A minibinder against a bacterial glutaredoxin arsenate reductase

The starting design was a 79-residue minibinder that laid its fourth helix across a largely helical face of a bacterial glutaredoxin arsenate reductase. All structures and outcomes here come from computation, not measurement.

Target sequence: MEKIYNVLVLCTGNSARSILGEVLFNHLGNGKFRAFSAGSNPTGKVNPMAIELLSEMGFSVSGLRSKSWDEFSQPDAPEFDFVFTVCDNAAGEVCPVWPGHPVTAHWGIPDPAHVEPEEARRDAFRKAYSQLARRIQLFMALPIEKIDKLTLKHQLSEIGRIED

Starting binder sequence: DEDLRELYSLVKELKENPDPEIYKRVVEIAKALGFDGMADMIKAFPKGDDDDDDDDGRFFFDMNIEELIFLAKLLRSAQ

The predicted pose of the binder on its target:
Amino acid sequence: MEKIYNVLVLCTGNSARSILGEVLFNHLGNGKFRAFSAGSNPTGKVNPMAIELLSEMGFSVSGLRSKSWDEFSQPDAPEFDFVFTVCDNAAGEVCPVWPGHPVTAHWGIPDPAHVEPEEARRDAFRKAYSQLARRIQLFMALPIEKIDKLTLKHQLSEIGRIED
Amino acid sequence: DEDLRELYSLVKELKENPDPEIYKRVVEIAKALGFDGMADMIKAFPKGDDDDDDDDGRFFFDMNIEELIFLAKLLRSAQ
Repeated sequence: MEKIYNVLVLCTGNSARSILGEVLFNHLGNGKFRAFSAGSNPTGKVNPMAIELLSEMGFSVSGLRSKSWDEFSQPDAPEFDFVFTVCDNAAGEVCPVWPGHPVTAHWGIPDPAHVEPEEARRDAFRKAYSQLARRIQLFMALPIEKIDKLTLKHQLSEIGRIED
Repeated sequence: DEDLRELYSLVKELKENPDPEIYKRVVEIAKALGFDGMADMIKAFPKGDDDDDDDDGRFFFDMNIEELIFLAKLLRSAQ
């Protein structure tokens, strides 16, 4: 039976980039991945433009929450195989020790949430979505079960350096 | 090592010469190496072509040959 990998996507607020990442990982993982998201300082509310974009793309948005990474430090939390940081603040913060000793990678992307004016902000959300989708798709093409963790960490770092 | 080099070379060739036989050979080598995700990606490449942007826009991820070259290079360097 094939392993299902647990993925955690982190951002400071867990309202925009990490929400998009969670949804995209669950979809593109095609049953092979189970993705979650969290924030170091959650806003408590998913950004309306993230909801708007995901709805337009046909995704269910029920159940999406802005939540603290403390939920995933509990004894009954999933053991993560992979942890991705998608904003610079999360990369610089002291993270909890995650159960499962995951492979970690920094996939920082520009913050779409504060771009002005509103139409430019929508474009920034579409760009963030596309950048995440591209990186996730490349990750899904790797034979991760055949690659040692140090090599995989390097390869994921290389994927994170891709620019649109 | 030799199979990875052949894979990378053939993928680069596809950029200039999108020959169906080269695509088949790339898929064969990828599967033989256990790179099923890469093989599946190639199968999803647009055959026809001139897809309307409306149909393509569902998820904003139209993979192309440059991503395939990137993957082949990445896998080759892991030796």

Along that helix, the binder's F70, L71, L74 and L75 covered a hydrophobic patch formed by target L138, A141, L142, P143, I159 and I162, while binder E67 made a salt bridge with target R134. On one flank, binder L33, F35 and M38 met target K146, P143 and A141, respectively. On the other, a binder loop placed F61 against target Y129 and A133. Each variant was made from, and compared with, the best design so far, called the parent. Replacements always refer to the binder.

E67L+L74I+L75P was predicted to diminish binding sharply. The parent's residues had supplied the salt bridge to target R134 and nonpolar contacts with L142, P143 and I159, and the variant could not be placed reliably. Losing the charge and putting proline in a helix were both plausible causes.

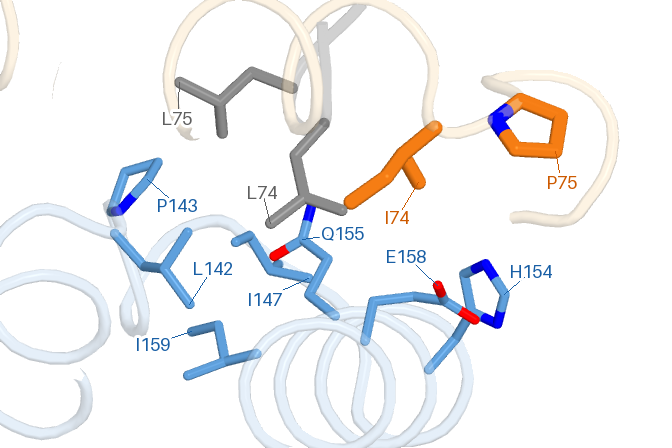
L74I and L75P near target L142, P143, Q155 and I159, with old side chains in gray, new ones in orange and target residues in blue. Dashes in these pictures mark polar contacts in a single prediction; the text follows the consensus of the predictions, so the two can differ.

For R58Y+E67L+F70N, the prediction was diminished binding, and no dependable pose emerged. Binder R58 had only grazed target M57, so the likelier costs were removing the acid opposite target R134 and offering a small polar asparagine to I159 and I162.

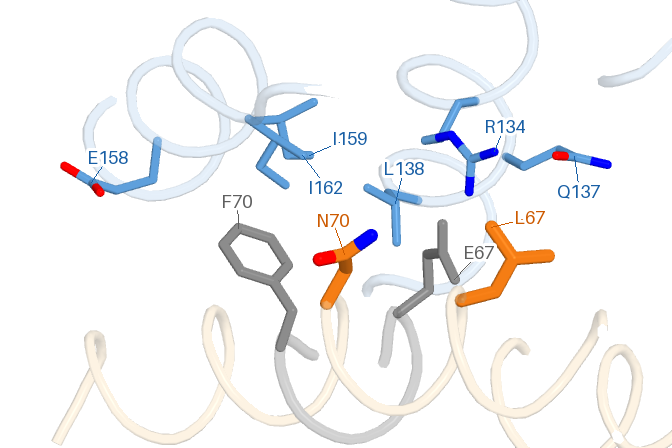
F70N and E67L beside target R134, L138, I159 and I162.

E66R alone was predicted to diminish binding. Binder E66 had no stable partner, and the variant's position was uncertain, so the contacts gave no explanation. Repulsion from nearby target R134 was one possibility.

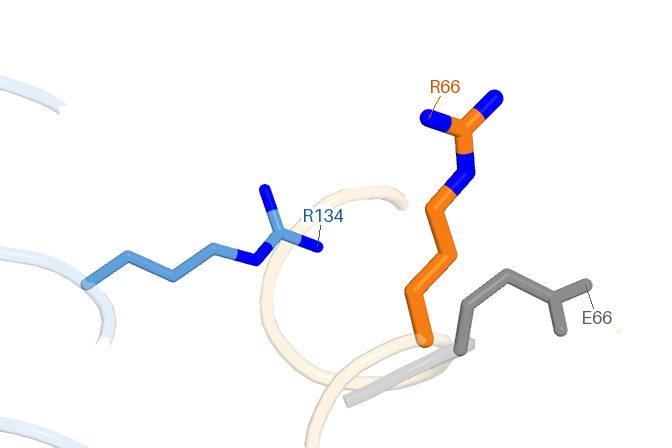
E66R with target R134.

L74Y diminished predicted binding. The leucine had rested against target Q155, E158 and I159, with a backbone hydrogen bond to Q155. Tyrosine left the complex poorly defined, perhaps because its larger, rigid ring did not fit that space.

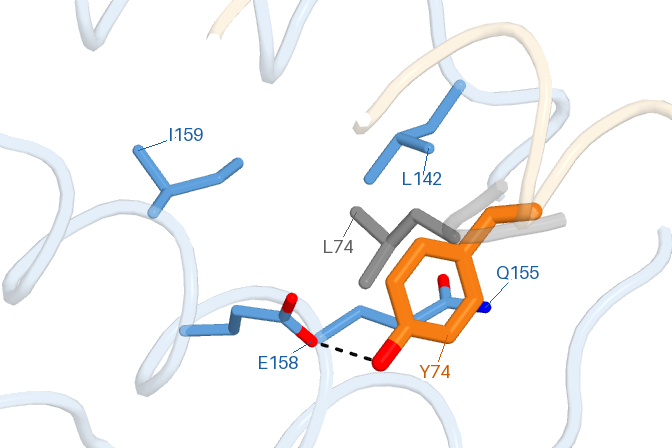
L74Y among target L142, Q155, E158 and I159.

With L33I, binding was predicted to diminish and the binder had no reliable placement. Binder L33 had hydrogen-bonded to target K146 through its backbone, so any effect was probably indirect, such as the beta-branched isoleucine disturbing helix 2.

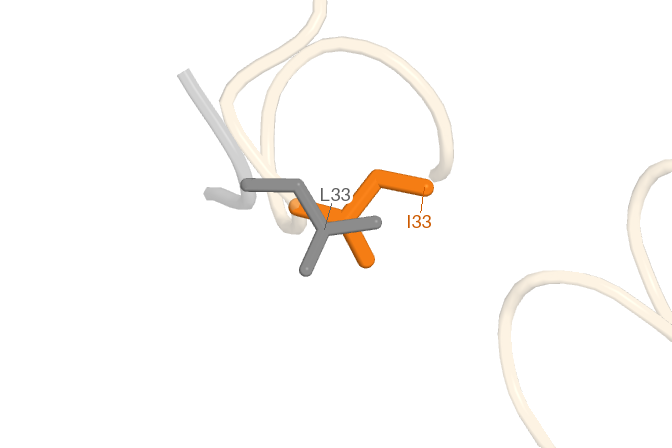
L33I, with no target residue near enough to draw.

F60Y left predicted binding about the same and was not kept. The phenylalanine had brushed target Y129, whereas the tyrosine had no lasting contact. Binder R58 gained contacts with target M57 and G58, but binder M38 lost its backbone hydrogen bond to target A141, and such shifts may have balanced out.

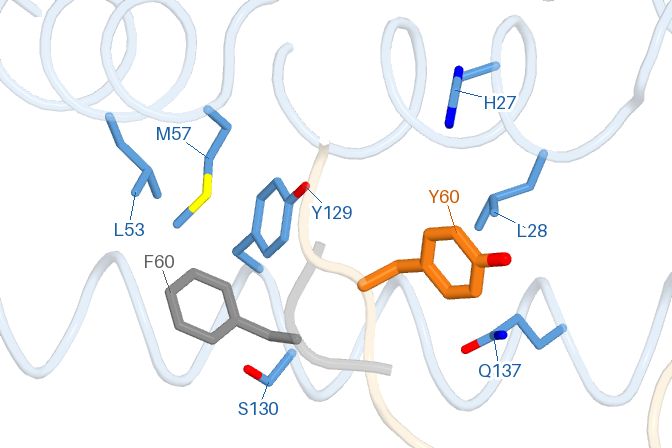
F60Y with target H27, M57, Y129 and S130.

F70Y+L74K+L75V was predicted to diminish binding greatly, and yielded no trustworthy pose. The original side chains had covered target L142, P143, I159 and I162. A hydroxyl, a charge and a shorter side chain probably suited that greasy surface poorly, though their effects could not be separated.

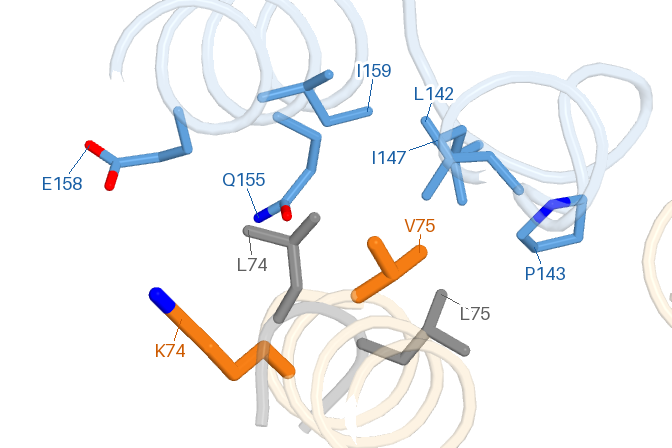
L75V and L74K near target L142, P143, Q155 and I159.

V27I+F60Y+E67D was predicted to boost binding and became the parent. Neither binder position 27 nor 60 held a steady contact afterward. Binder D67 kept the salt bridge and lay against target R134 in place of L138. The shorter acid may have paired more snugly, since F60Y alone had been neutral, but an internal effect of V27I remained possible.

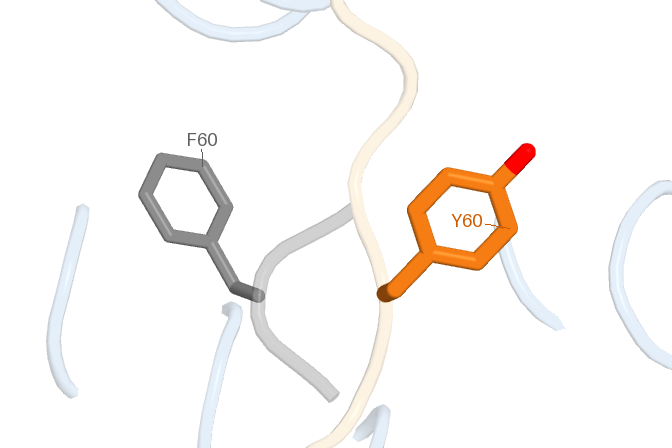
F60Y, with the old binder overlaid on the new pose and no target residue close enough to draw.

L33I+M63K made little difference to predicted binding, so the parent stayed. Binder position 33 lost a faint contact with target K146, while neighboring G34 gained a backbone hydrogen bond to it. Binder M63 had touched target L138; the lysine formed a salt bridge with target D164 but sat near positively charged R134, so attraction and repulsion may have cancelled.

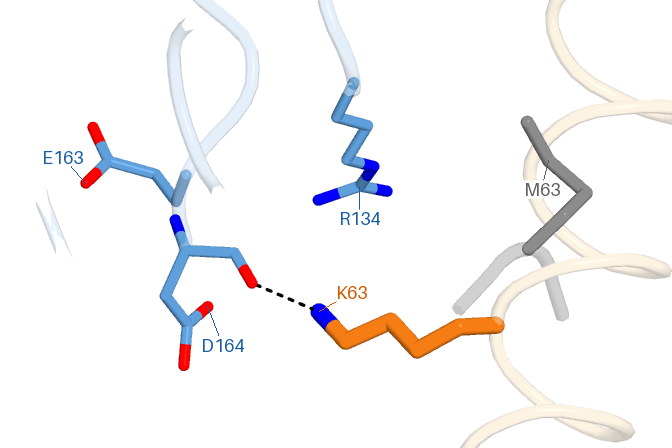
M63K near target R134, E163 and D164, with the old binder overlaid on the new pose.

F35W+L75Q was predicted to diminish binding. The tryptophan retained the phenylalanine's contact with target P143, whereas binder position 75 exchanged its contact with that proline for a hydrogen bond to target Q155. A polar bond may have been poor compensation for the leucine's packing.

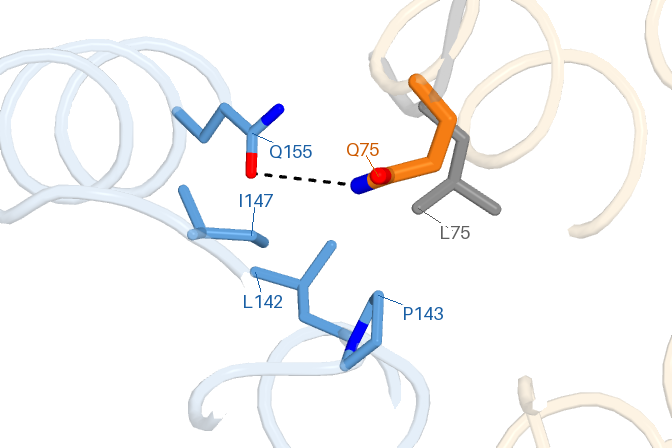
L75Q beside target L142, P143, I147 and Q155.

Predicted binding diminished steeply with F35R+F59K+F70V, and no convincing complex was obtained. The parent's phenylalanines had met target P143, Y129 and the patch around I159, respectively. Swapping them for charges and a small valine presumably removed too much nonpolar surface at once.

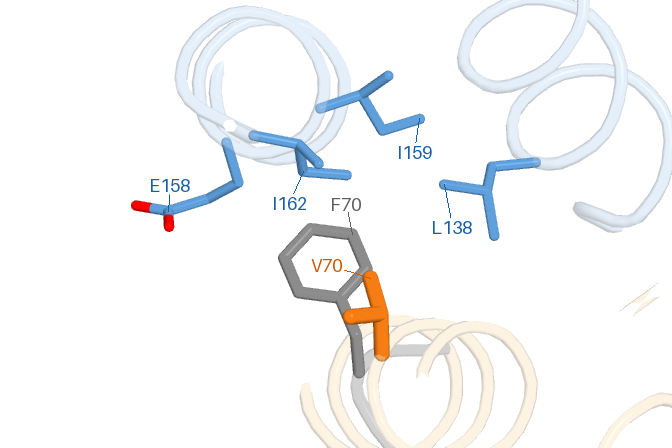
F70V with target L138, E158, I159 and I162.

M41Y was predicted to boost binding and was carried forward. The methionine in helix 3 had scarcely reached target A141, but the tyrosine lay across Q137, L138 and A141, suggesting that its ring filled an underused part of the interface. Elsewhere, binder L74 traded target E158 for L142, binder S77 gained a hydrogen bond to target Q155, and binder F35 loosened from target P143.

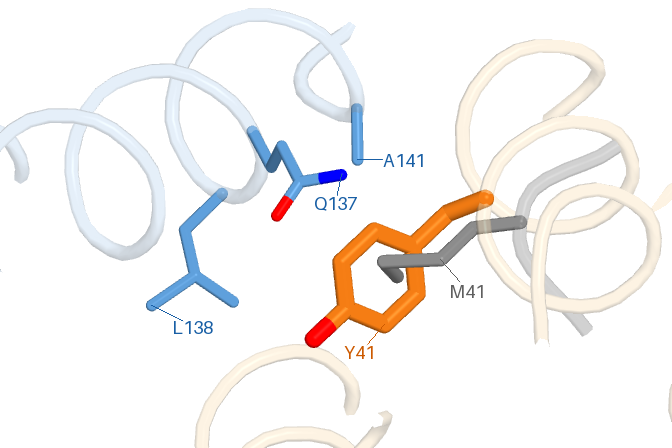
M41Y beside target Q137, L138 and A141.

F59L+F61Y+F70I diminished binding in the prediction. The binder loop actually gained contacts: L59 reached beyond target M57 to R126, Y129 and S130, and binder Y61 added target R134 to A133. However, binder I70 kept only target I162, losing L138, E158 and I159. The loop's gains apparently could not repay that loss.

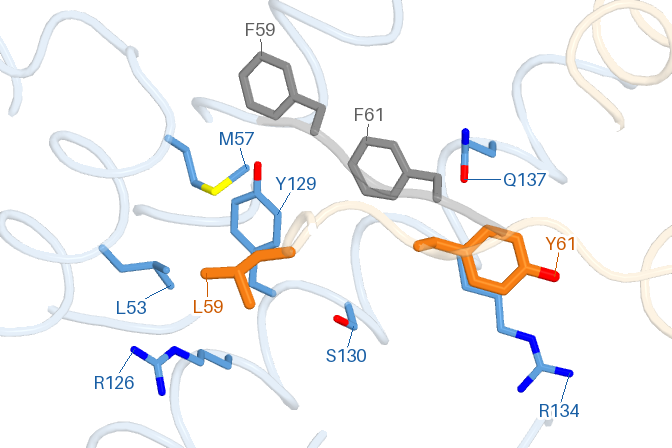
F59L and F61Y near target M57, Y129, S130 and R134, with the old binder overlaid on the new pose.

F61R boosted predicted binding and gave the next parent. The phenylalanine had touched target A133, while the arginine had no persistent partner, so the contacts did not explain the gain.

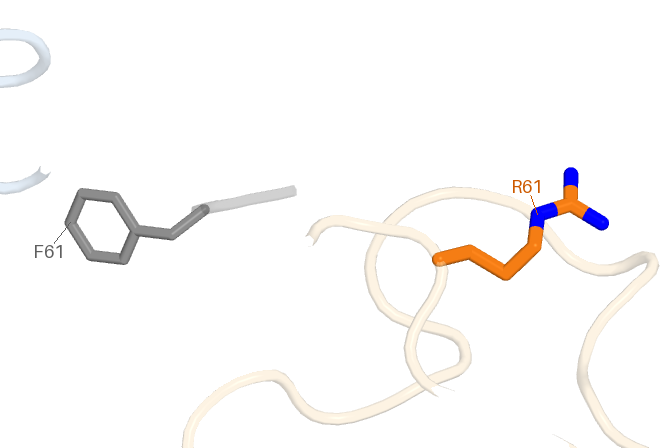
F61R, with the old binder superposed on the new pose and no target residue within drawing range.

F45R+L75Y+A78M was predicted to diminish binding substantially. Binder position 45 lost a light contact with target Q137, and position 78 stayed against target I147. Binder Y75 hydrogen-bonded to the backbone of target A141 instead of covering P143, while binder Y41 lost its contact with A141. The bulkier residues may have disturbed the close fit there.

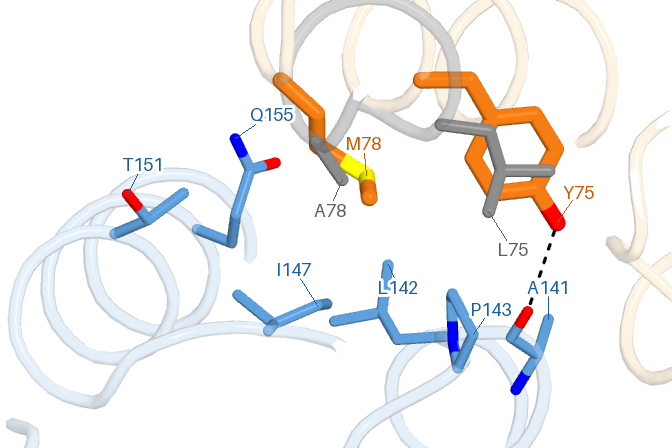
A78M and L75Y near target A141, L142, P143 and I147.

With D50Q, predicted binding was essentially unchanged, and the parent was retained. Neither side chain engaged the target consistently from this loop position.

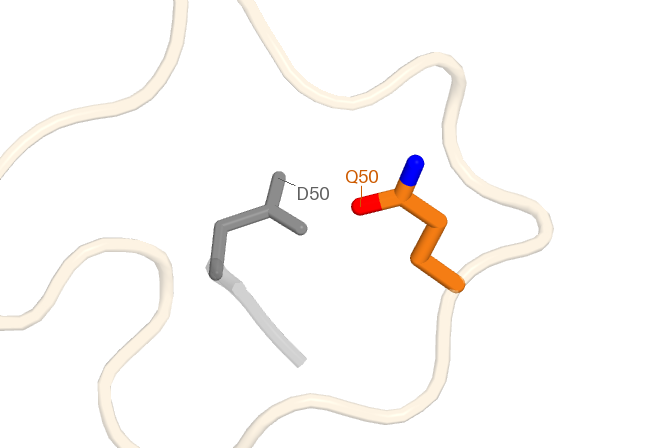
D50Q, with the old binder overlaid on the new pose and no target residue near enough to show.

E13Q+F35W was predicted to boost binding, and both replacements were kept. Binder position 13 remained out of contact, and W35 lacked even the phenylalanine's slight touch on target P143. Binder L75 gained a contact with target L142, hinting at an indirect adjustment that could not be assigned to either replacement.

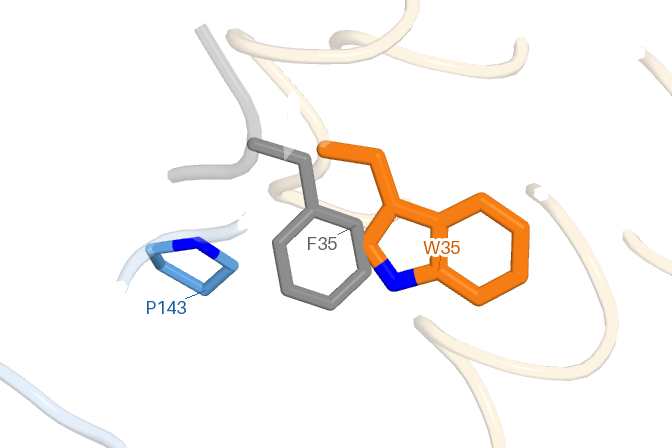
F35W with target P143.

For E66R+L75Q, binding was predicted to diminish severely. Binder position 66 had no stable contact either way, while Q75 gave up the leucine's packing against target L142 and P143 for a hydrogen bond to the A141 backbone. That exchange was a likely cost, although E66R had also been unfavorable alone.

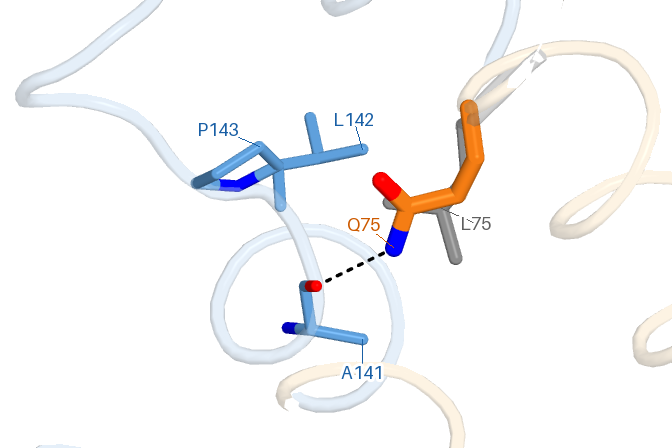
L75Q beside target A141, L142 and P143.

The best design therefore carried E13Q+V27I+F35W+M41Y+F60Y+F61R+E67D. Together, these replacements were predicted to boost binding greatly over the start, with a confidently modelled interface.

Final binder sequence: DEDLRELYSLVKQLKENPDPEIYKRVIEIAKALGWDGMADYIKAFPKGDDDDDDDDGRFYRDMNIEDLIFLAKLLRSAQ

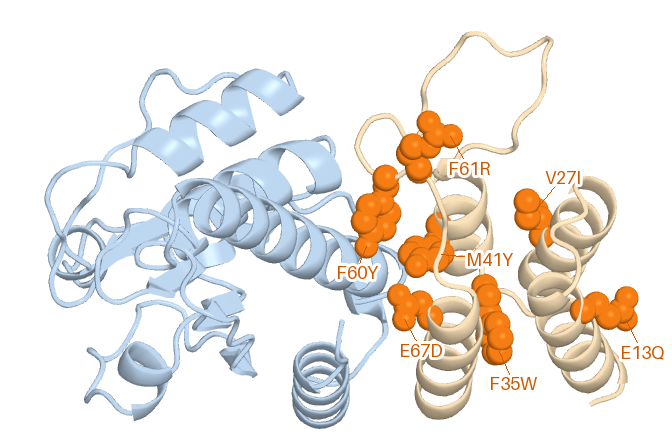
The whole final complex, with the target in pale blue, the binder in pale orange and side chains that differ from the start as orange spheres.

On this target, the predictions favored a hydrophobic helix face: binder F70 over target L138, I159 and I162, and leucines at binder positions 71, 74 and 75 across target A141, L142, P143 and I159. Around that core, they favored binder Y41 against target Q137, L138 and A141, and an acid at binder position 67, aspartate in the best design, paired with target R134. At the rim, binder F45, F59, S77 and A78 met target Q137, Y129, Q155 and I147, respectively, while binder position 61 needed no aromatic ring.

The predictions disfavored tyrosine at binder position 74 and arginine at 66. Every variant that replaced binder F70 or L75, or removed the acid at 67, also fared worse, though always alongside other replacements. The main trade to avoid appeared to be giving up nonpolar packing at the center for a new hydrogen bond or extra loop contacts.